Target, the host attachment protein from Ferrovibrio (possibly one domain of it): MAIPLPSPTWILVADASQARVFELRSLAGPLAAVPDFTMTAEDTHGFSRDLKSDRPGRAFASSDNRRAAVEPRHDPHQLAKDRFAEAIAERLNHACGEKRFVQLVVIAPPRLLGALRQDFAAAVRDIIAVEINKDLVKANQADILDHVKTALAPAG

Starting binder, a 126-residue nanobody: EVQLVESGGGLVQPGGSLRLSCAASGFTFSDYYMSWVRQAPGKGLEWIGRILRSGTTNYNPSLKSLVTISRDNSKNTLYLQMNSLRAEDTATYYCARHGKERREGDIIYYYYIDYWGQGTTVTVSS

Folding the sequences together gives this model.
Amino acid sequence: MAIPLPSPTWILVADASQARVFELRSLAGPLAAVPDFTMTAEDTHGFSRDLKSDRPGRAFASSDNRRAAVEPRHDPHQLAKDRFAEAIAERLNHACGEKRFVQLVVIAPPRLLGALRQDFAAAVRDIIAVEINKDLVKANQADILDHVKTALAPAG
Amino acid sequence: EVQLVESGGGLVQPGGSLRLSCAASGFTFSDYYMSWVRQAPGKGLEWIGRILRSGTTNYNPSLKSLVTISRDNSKNTLYLQMNSLRAEDTATYYCARHGKERREGDIIYYYYIDYWGQGTTVTVSS
């Protein structure tokens, strides 16, 4: 059984703080970095202090109980992580619409994978070939390629 | 035993249209994603597109305007409609089944082909 590699295939490698994207045109490699998709979460961490500024009683009571129809359940650090996942997904959704890739491999820890899944457009989700539940953001390209080759050619 | 049998190939003039069929048996067809793949003489395999269980389709961007994939789960049949055919569309066309989503440790597999049909040949010539 021979399977053609849909070309180009993109590989997202991300954790809660960084994301990198590589392009693969053949299973033999090489990976080519897609440099406009190197991203950090630094901007999203800057606002979490502001959300903790007041005593909860007054902010919670906001007061009047008649207005308390909405109770936020978000910790500011989790909200920052959710915003990073959303930023990654928005960029990939846009690149997918521009036909820059036809298949996606996602390499990320479980919590980020879950958030990305929710934020990817259906067009992107439909072309994910493999999800690898690992943090490989700091791995070199040879190690990333080895993981991708193993995942795209499963033991059979 | 899983079987995929393509039909509907043959000779067609440039500008013409053709609908290929793939009869599936030996499995619950409605549970599986399906693909069409082609191979022109002397060339490698080219993925045409995929159809999900829901009927949602993904296409090779270079072929998107030329092809439509559909399925009829009540007849266990996959279809490929091809329009405005050109000489470069001459190829053997294969029906292919995707394996089900599979989790193995840290890896979730969504896309891989586990069965192929024999193929049907389309020749586009004046």

Residues are numbered sequentially along each chain, not by an antibody scheme. The site centred on target residues Ala129 to Asn133, mostly a strand, whose backbone paired with the binder's CDR3 loop. CDR3 also reached target Ala151, CDR2 lay against target Asp126 and Ile127, and the framework covered the target's N-terminus. All structures and binding changes were computed, and none was measured in the lab.

## Variant 1: positions 50, 107 and 108

The swaps evaluated were Arg50Ser + Ile107Phe + Ile108Asp, and the result was a far looser predicted binder than the starting design. Binder Ile107 had rested on target Ala151, and Ile108 had paired with the backbone of target Glu131. Aspartate may have been repelled by that glutamate, but the variant could not be placed reliably.

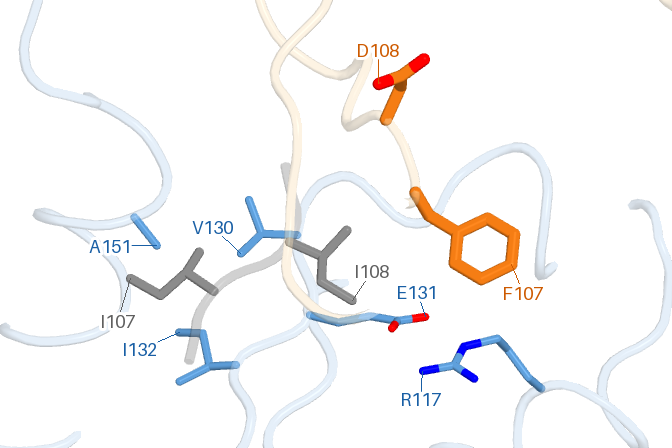
Ile107Phe + Ile108Asp laid onto the earlier pose near target Glu131 and Ala151, with old side chains gray, new ones orange and target residues blue. The close-ups each come from a single predicted structure, whose polar contacts are dashed; some don't hold up in repeat predictions, and the text doesn't count them.

## Variant 2: positions 102 and 110

The binder bearing Arg102Phe + Tyr110Leu was predicted to engage the target about as tightly as the current lead, still the starting design. Leucine lost tyrosine's hydrogen bond to target Glu131 but kept its packing and the backbone bond to target Ala129, suggesting the hydroxyl was dispensable. Binder position 102 gave up only a marginal contact.

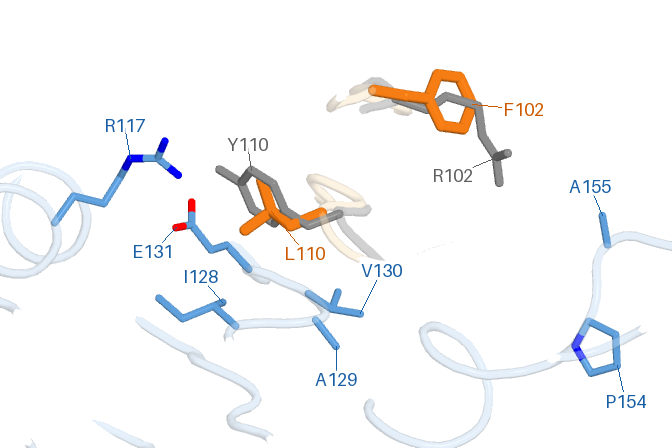
Arg102Phe + Tyr110Leu with target Ala129, Glu131 and Pro154.

## Variant 3: positions 108 to 110

The Ile108Val + Tyr109His + Tyr110Pro mutant was expected to bind far less avidly than the current lead. No dependable pose emerged. Proline lacks an amide hydrogen and may have disrupted backbone pairing with target Ala129, though its effect was not isolated.

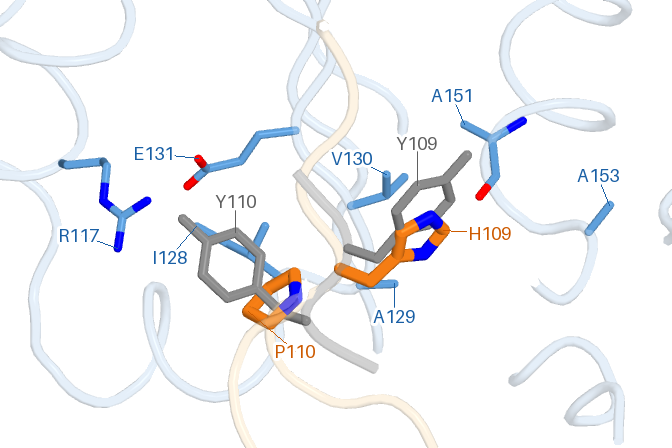
Tyr109His + Tyr110Pro with target Ala129, Glu131 and Ala151.

## Variant 4: positions 58 and 106

Asn58Tyr + Asp106Phe gave a far looser predicted binder than the current lead. Binder Asn58 had leaned on target Ile127, and Asp106 had formed a salt bridge with target Lys134. Lost charge or added bulk could have been responsible, but the pose was too uncertain to tell.

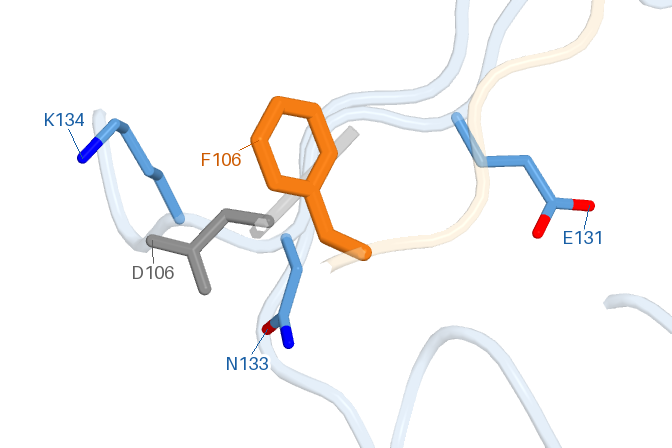
Asp106Phe with target Asn133 and Lys134.

## Variant 5: positions 56, 110 and 113

With Thr56Tyr + Tyr110Arg + Ile113Trp, the binder was modelled as engaging about as tightly as the current lead. Binder Arg110 kept the backbone bond and formed a salt bridge with target Glu131, but sat near target Arg117, so attraction and repulsion may have cancelled. Binder position 113 traded target Ile3 for Pro4, while Tyr56 only grazed target Lys99.

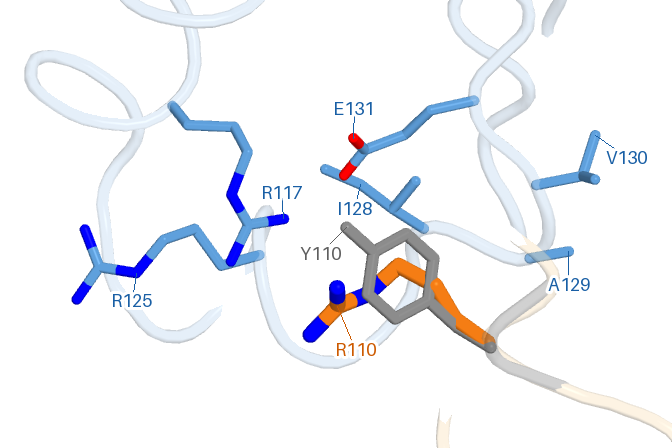
Tyr110Arg with target Arg117 and Glu131.

## Variant 6: positions 106, 108 and 110

The Asp106Gln + Ile108Asn + Tyr110Lys mutant was expected to bind less avidly than the current lead. The pose shifted, losing the backbone bonds to target Ala129, Glu131 and Asn133 and the salt bridge to Lys134. New contacts with target Ser7, Val102 and Gln103 apparently could not replace that pairing.

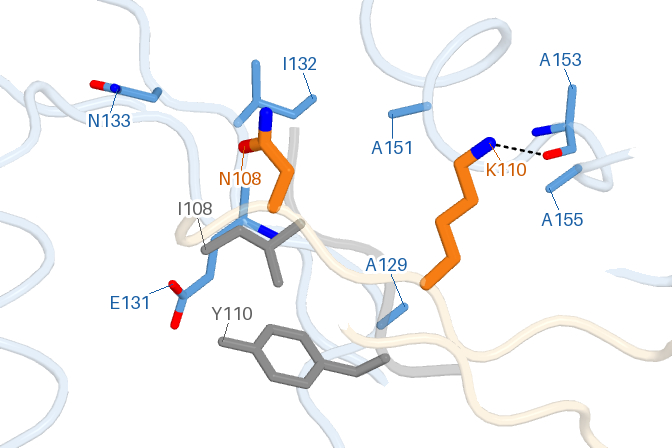
Ile108Asn + Tyr110Lys with target Ala129, Glu131 and Asn133.

## Variant 7: positions 107 and 111

Ile107Tyr + Tyr111Phe produced a tighter predicted binder than the current lead, and both swaps were carried forward. Binder Tyr107 reached target Ile132 as well as Ala151. Phe111 kept its backbone bond and spread its packing from target Ala129 across Asp126, Ile127 and Ile128. Both rings plausibly covered more nonpolar surface, but neither was tested alone.

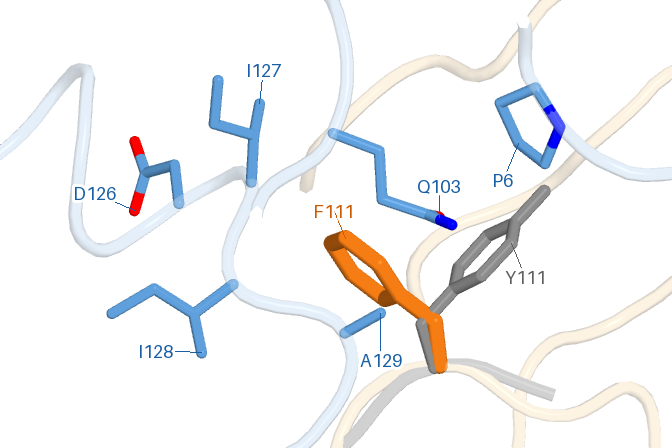
Tyr111Phe with target Asp126 to Ala129.

## Variant 8: positions 101, 109 and 110

The binder bearing Glu101Ile + Tyr109Ala + Tyr110Ser was predicted to engage less tightly than the new lead. Binder Ala109 only brushed target Val130 and Ala151, where tyrosine had packed. Ser110 retained just the backbone bond to target Ala129, and binder position 101 made no lasting contact either way. Lost aromatic packing may have contributed in this combination.

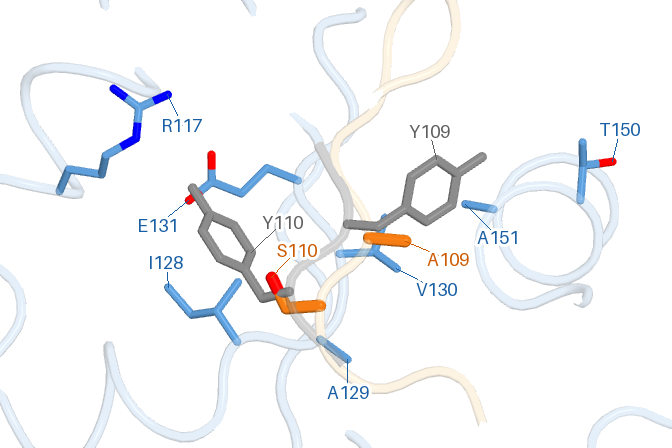
Tyr109Ala + Tyr110Ser with target Ala129, Val130 and Ala151.

## Variant 9: positions 103, 109 and 110

The Arg103Tyr + Tyr109Ala + Tyr110Ser mutant was expected to bind less avidly than the current lead. Packing again thinned at binder positions 109 and 110, Tyr103 found no stable partner, and Phe111 lost its backbone bond to target Ala129. Gains elsewhere, including a bond from binder Arg102 to the backbone of target Ala153, seemingly fell short.

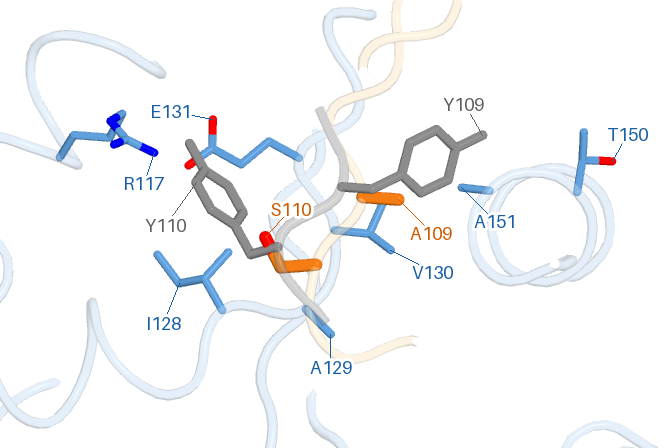
Tyr109Ala + Tyr110Ser with target Ala129, Glu131 and Thr150.

## Variant 10: positions 56 and 109

Thr56Ser + Tyr109Ala yielded about as tight a predicted binder as the current lead, which was retained. Binder position 56 stayed off the interface. Ala109 shed most of tyrosine's packing, but binder Arg102 bonded to the backbone of target Ala151 and Ala153, and Tyr107 to target His147, perhaps compensating.

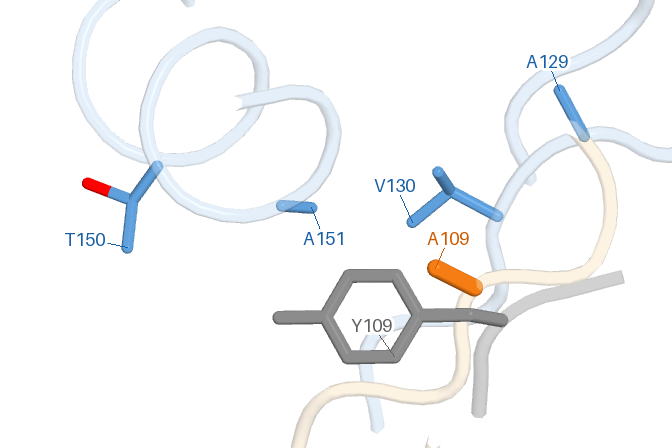
Tyr109Ala with target Val130 and Ala151.

## Variant 11: positions 52, 108 and 111

Carrying Leu52Tyr + Ile108Ser + Phe111Arg, the binder was modelled as engaging far less tightly than the current lead. Binder Ser108 lost the backbone bond to target Glu131, and Arg111 left the patch around target Ile127 for the backbone of Ala151 to Ala153. That largely nonpolar patch probably suited a ring better than a charge. Binder Tyr52 added contacts with target Val102 and Ile127 without rescuing the variant.

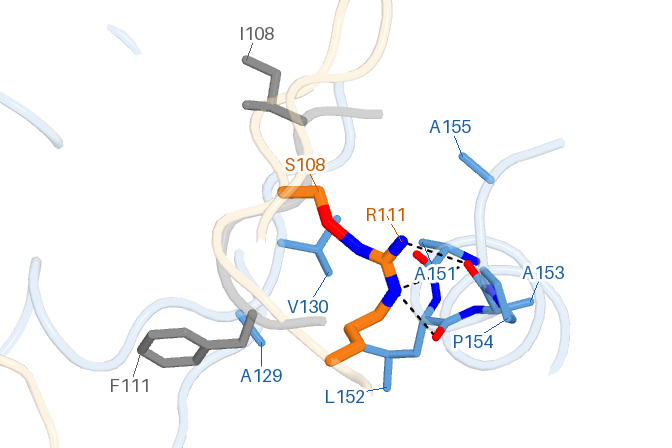
Ile108Ser + Phe111Arg with target Val130 and Ala151 to Ala153.

## Variant 12: positions 50, 59 and 108

The Arg50Met + Tyr59Val + Ile108Trp mutant was expected to bind far less avidly than the current lead. In the lead, binder Arg50 hydrogen-bonded to target Gln103 and the backbone of Val102, whereas methionine merely lay against target Ile127. Binder Trp108 kept its backbone bond and position 59 stayed peripheral, so the lost arginine bonds were the most visible possible cause.

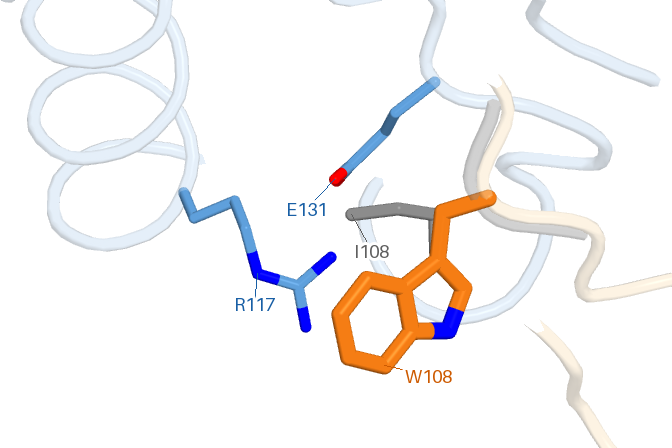
Ile108Trp with target Arg117 and Glu131.

## Variant 13: positions 50, 106 and 111

Arg50Leu + Asp106Asn + Phe111Tyr made a far looser predicted binder than the current lead. Binder Leu50 lost arginine's hydrogen bonds, and Asn106 kept its backbone pairing but not the salt bridge to target Lys134. Tyr111 packed less broadly and lost the backbone bond to target Ala129. Any of these losses could have mattered, despite a new bond from binder Tyr33 to target Asp126.

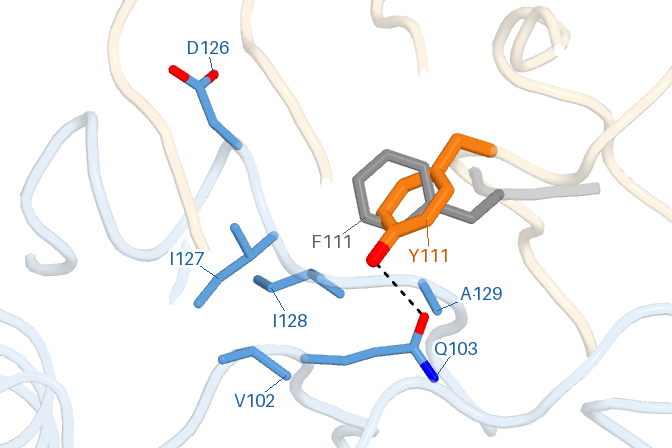
Phe111Tyr with target Asp126 to Ala129.

## Variant 14: positions 103 and 110

The binder bearing Arg103Tyr + Tyr110Ser was predicted to engage less tightly than the current lead. Binder Ser110 held only its backbone bond, Tyr103 made no lasting contact, and Phe111 slipped off target Ile128. Binder Glu101 also came near target Glu131, possibly adding repulsion.

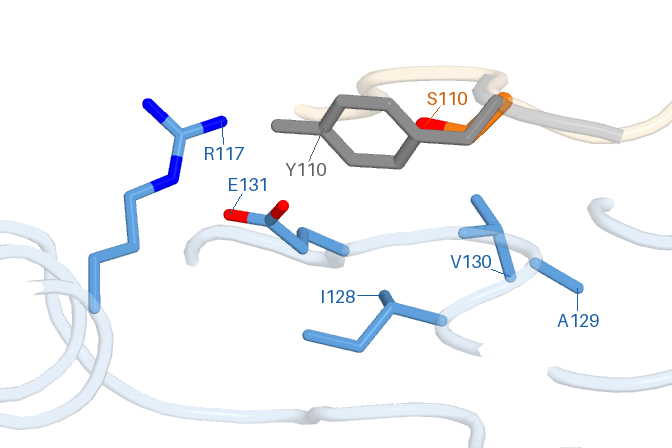
Tyr110Ser with target Ile128, Ala129 and Glu131.

## Variant 15: positions 33, 109 and 110

The Tyr33Asn + Tyr109Ala + Tyr110Ser mutant was expected to bind far more avidly than the current lead, and replaced it. Binder Ala109 and Ser110 shed packing as before, and Phe111 lost its backbone bond. Meanwhile Tyr107 gained contact with target Lys134 and a hydrogen bond to His147, and binder Arg102 bonded to the backbone of target Ala153.

The contrast with variants 8 and 9 pointed to Tyr33Asn in this combination, although those each carried another swap of their own. Binder position 33, in CDR1, had no stable target contact before or after, so the contacts did not explain the gain.

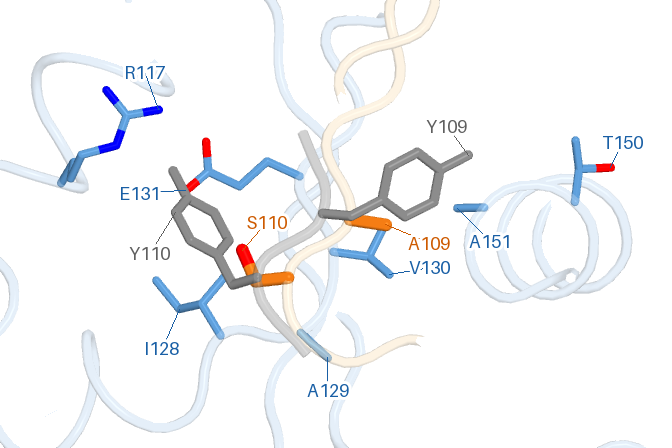
Tyr109Ala + Tyr110Ser with target Ala129, Glu131 and Ala151.

## What this target wants from a binder

The best design was variant 15, which carried Tyr33Asn + Ile107Tyr + Tyr109Ala + Tyr110Ser + Tyr111Phe and was predicted to bind far more tightly than the start, with a confidently modelled interface.

Final sequence: EVQLVESGGGLVQPGGSLRLSCAASGFTFSDYNMSWVRQAPGKGLEWIGRILRSGTTNYNPSLKSLVTISRDNSKNTLYLQMNSLRAEDTATYYCARHGKERREGDYIASFYIDYWGQGTTVTVSS

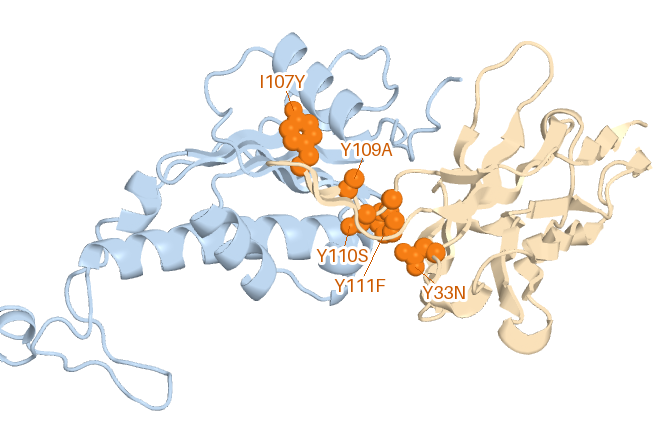
The final complex, with the target pale blue, the binder pale orange and side chains that differ from the start as orange spheres.

The predictions favored a CDR3 whose backbone at positions 106, 108 and 110 paired with target Asn133, Glu131 and Ala129. Around that pairing, they favored an acidic residue at 106 facing target Lys134, isoleucine at 108, tyrosine at 107 against target Ile132, His147 and Ala151, and phenylalanine at 111 over target Asp126 to Ala129. Binder Arg50 supplied hydrogen bonding to target Gln103, while hydrophobic framework residues, including Leu45 and Trp116, covered the target's N-terminus.

Binder positions 109 and 110 did not need rings, although alanine and serine there improved predicted binding only alongside Asn33. The predictions argued against proline within the paired stretch, arginine at 111, and replacing Arg50, Asp106 or Ile108. Every variant that altered one of those three fared worse, though always with other swaps present.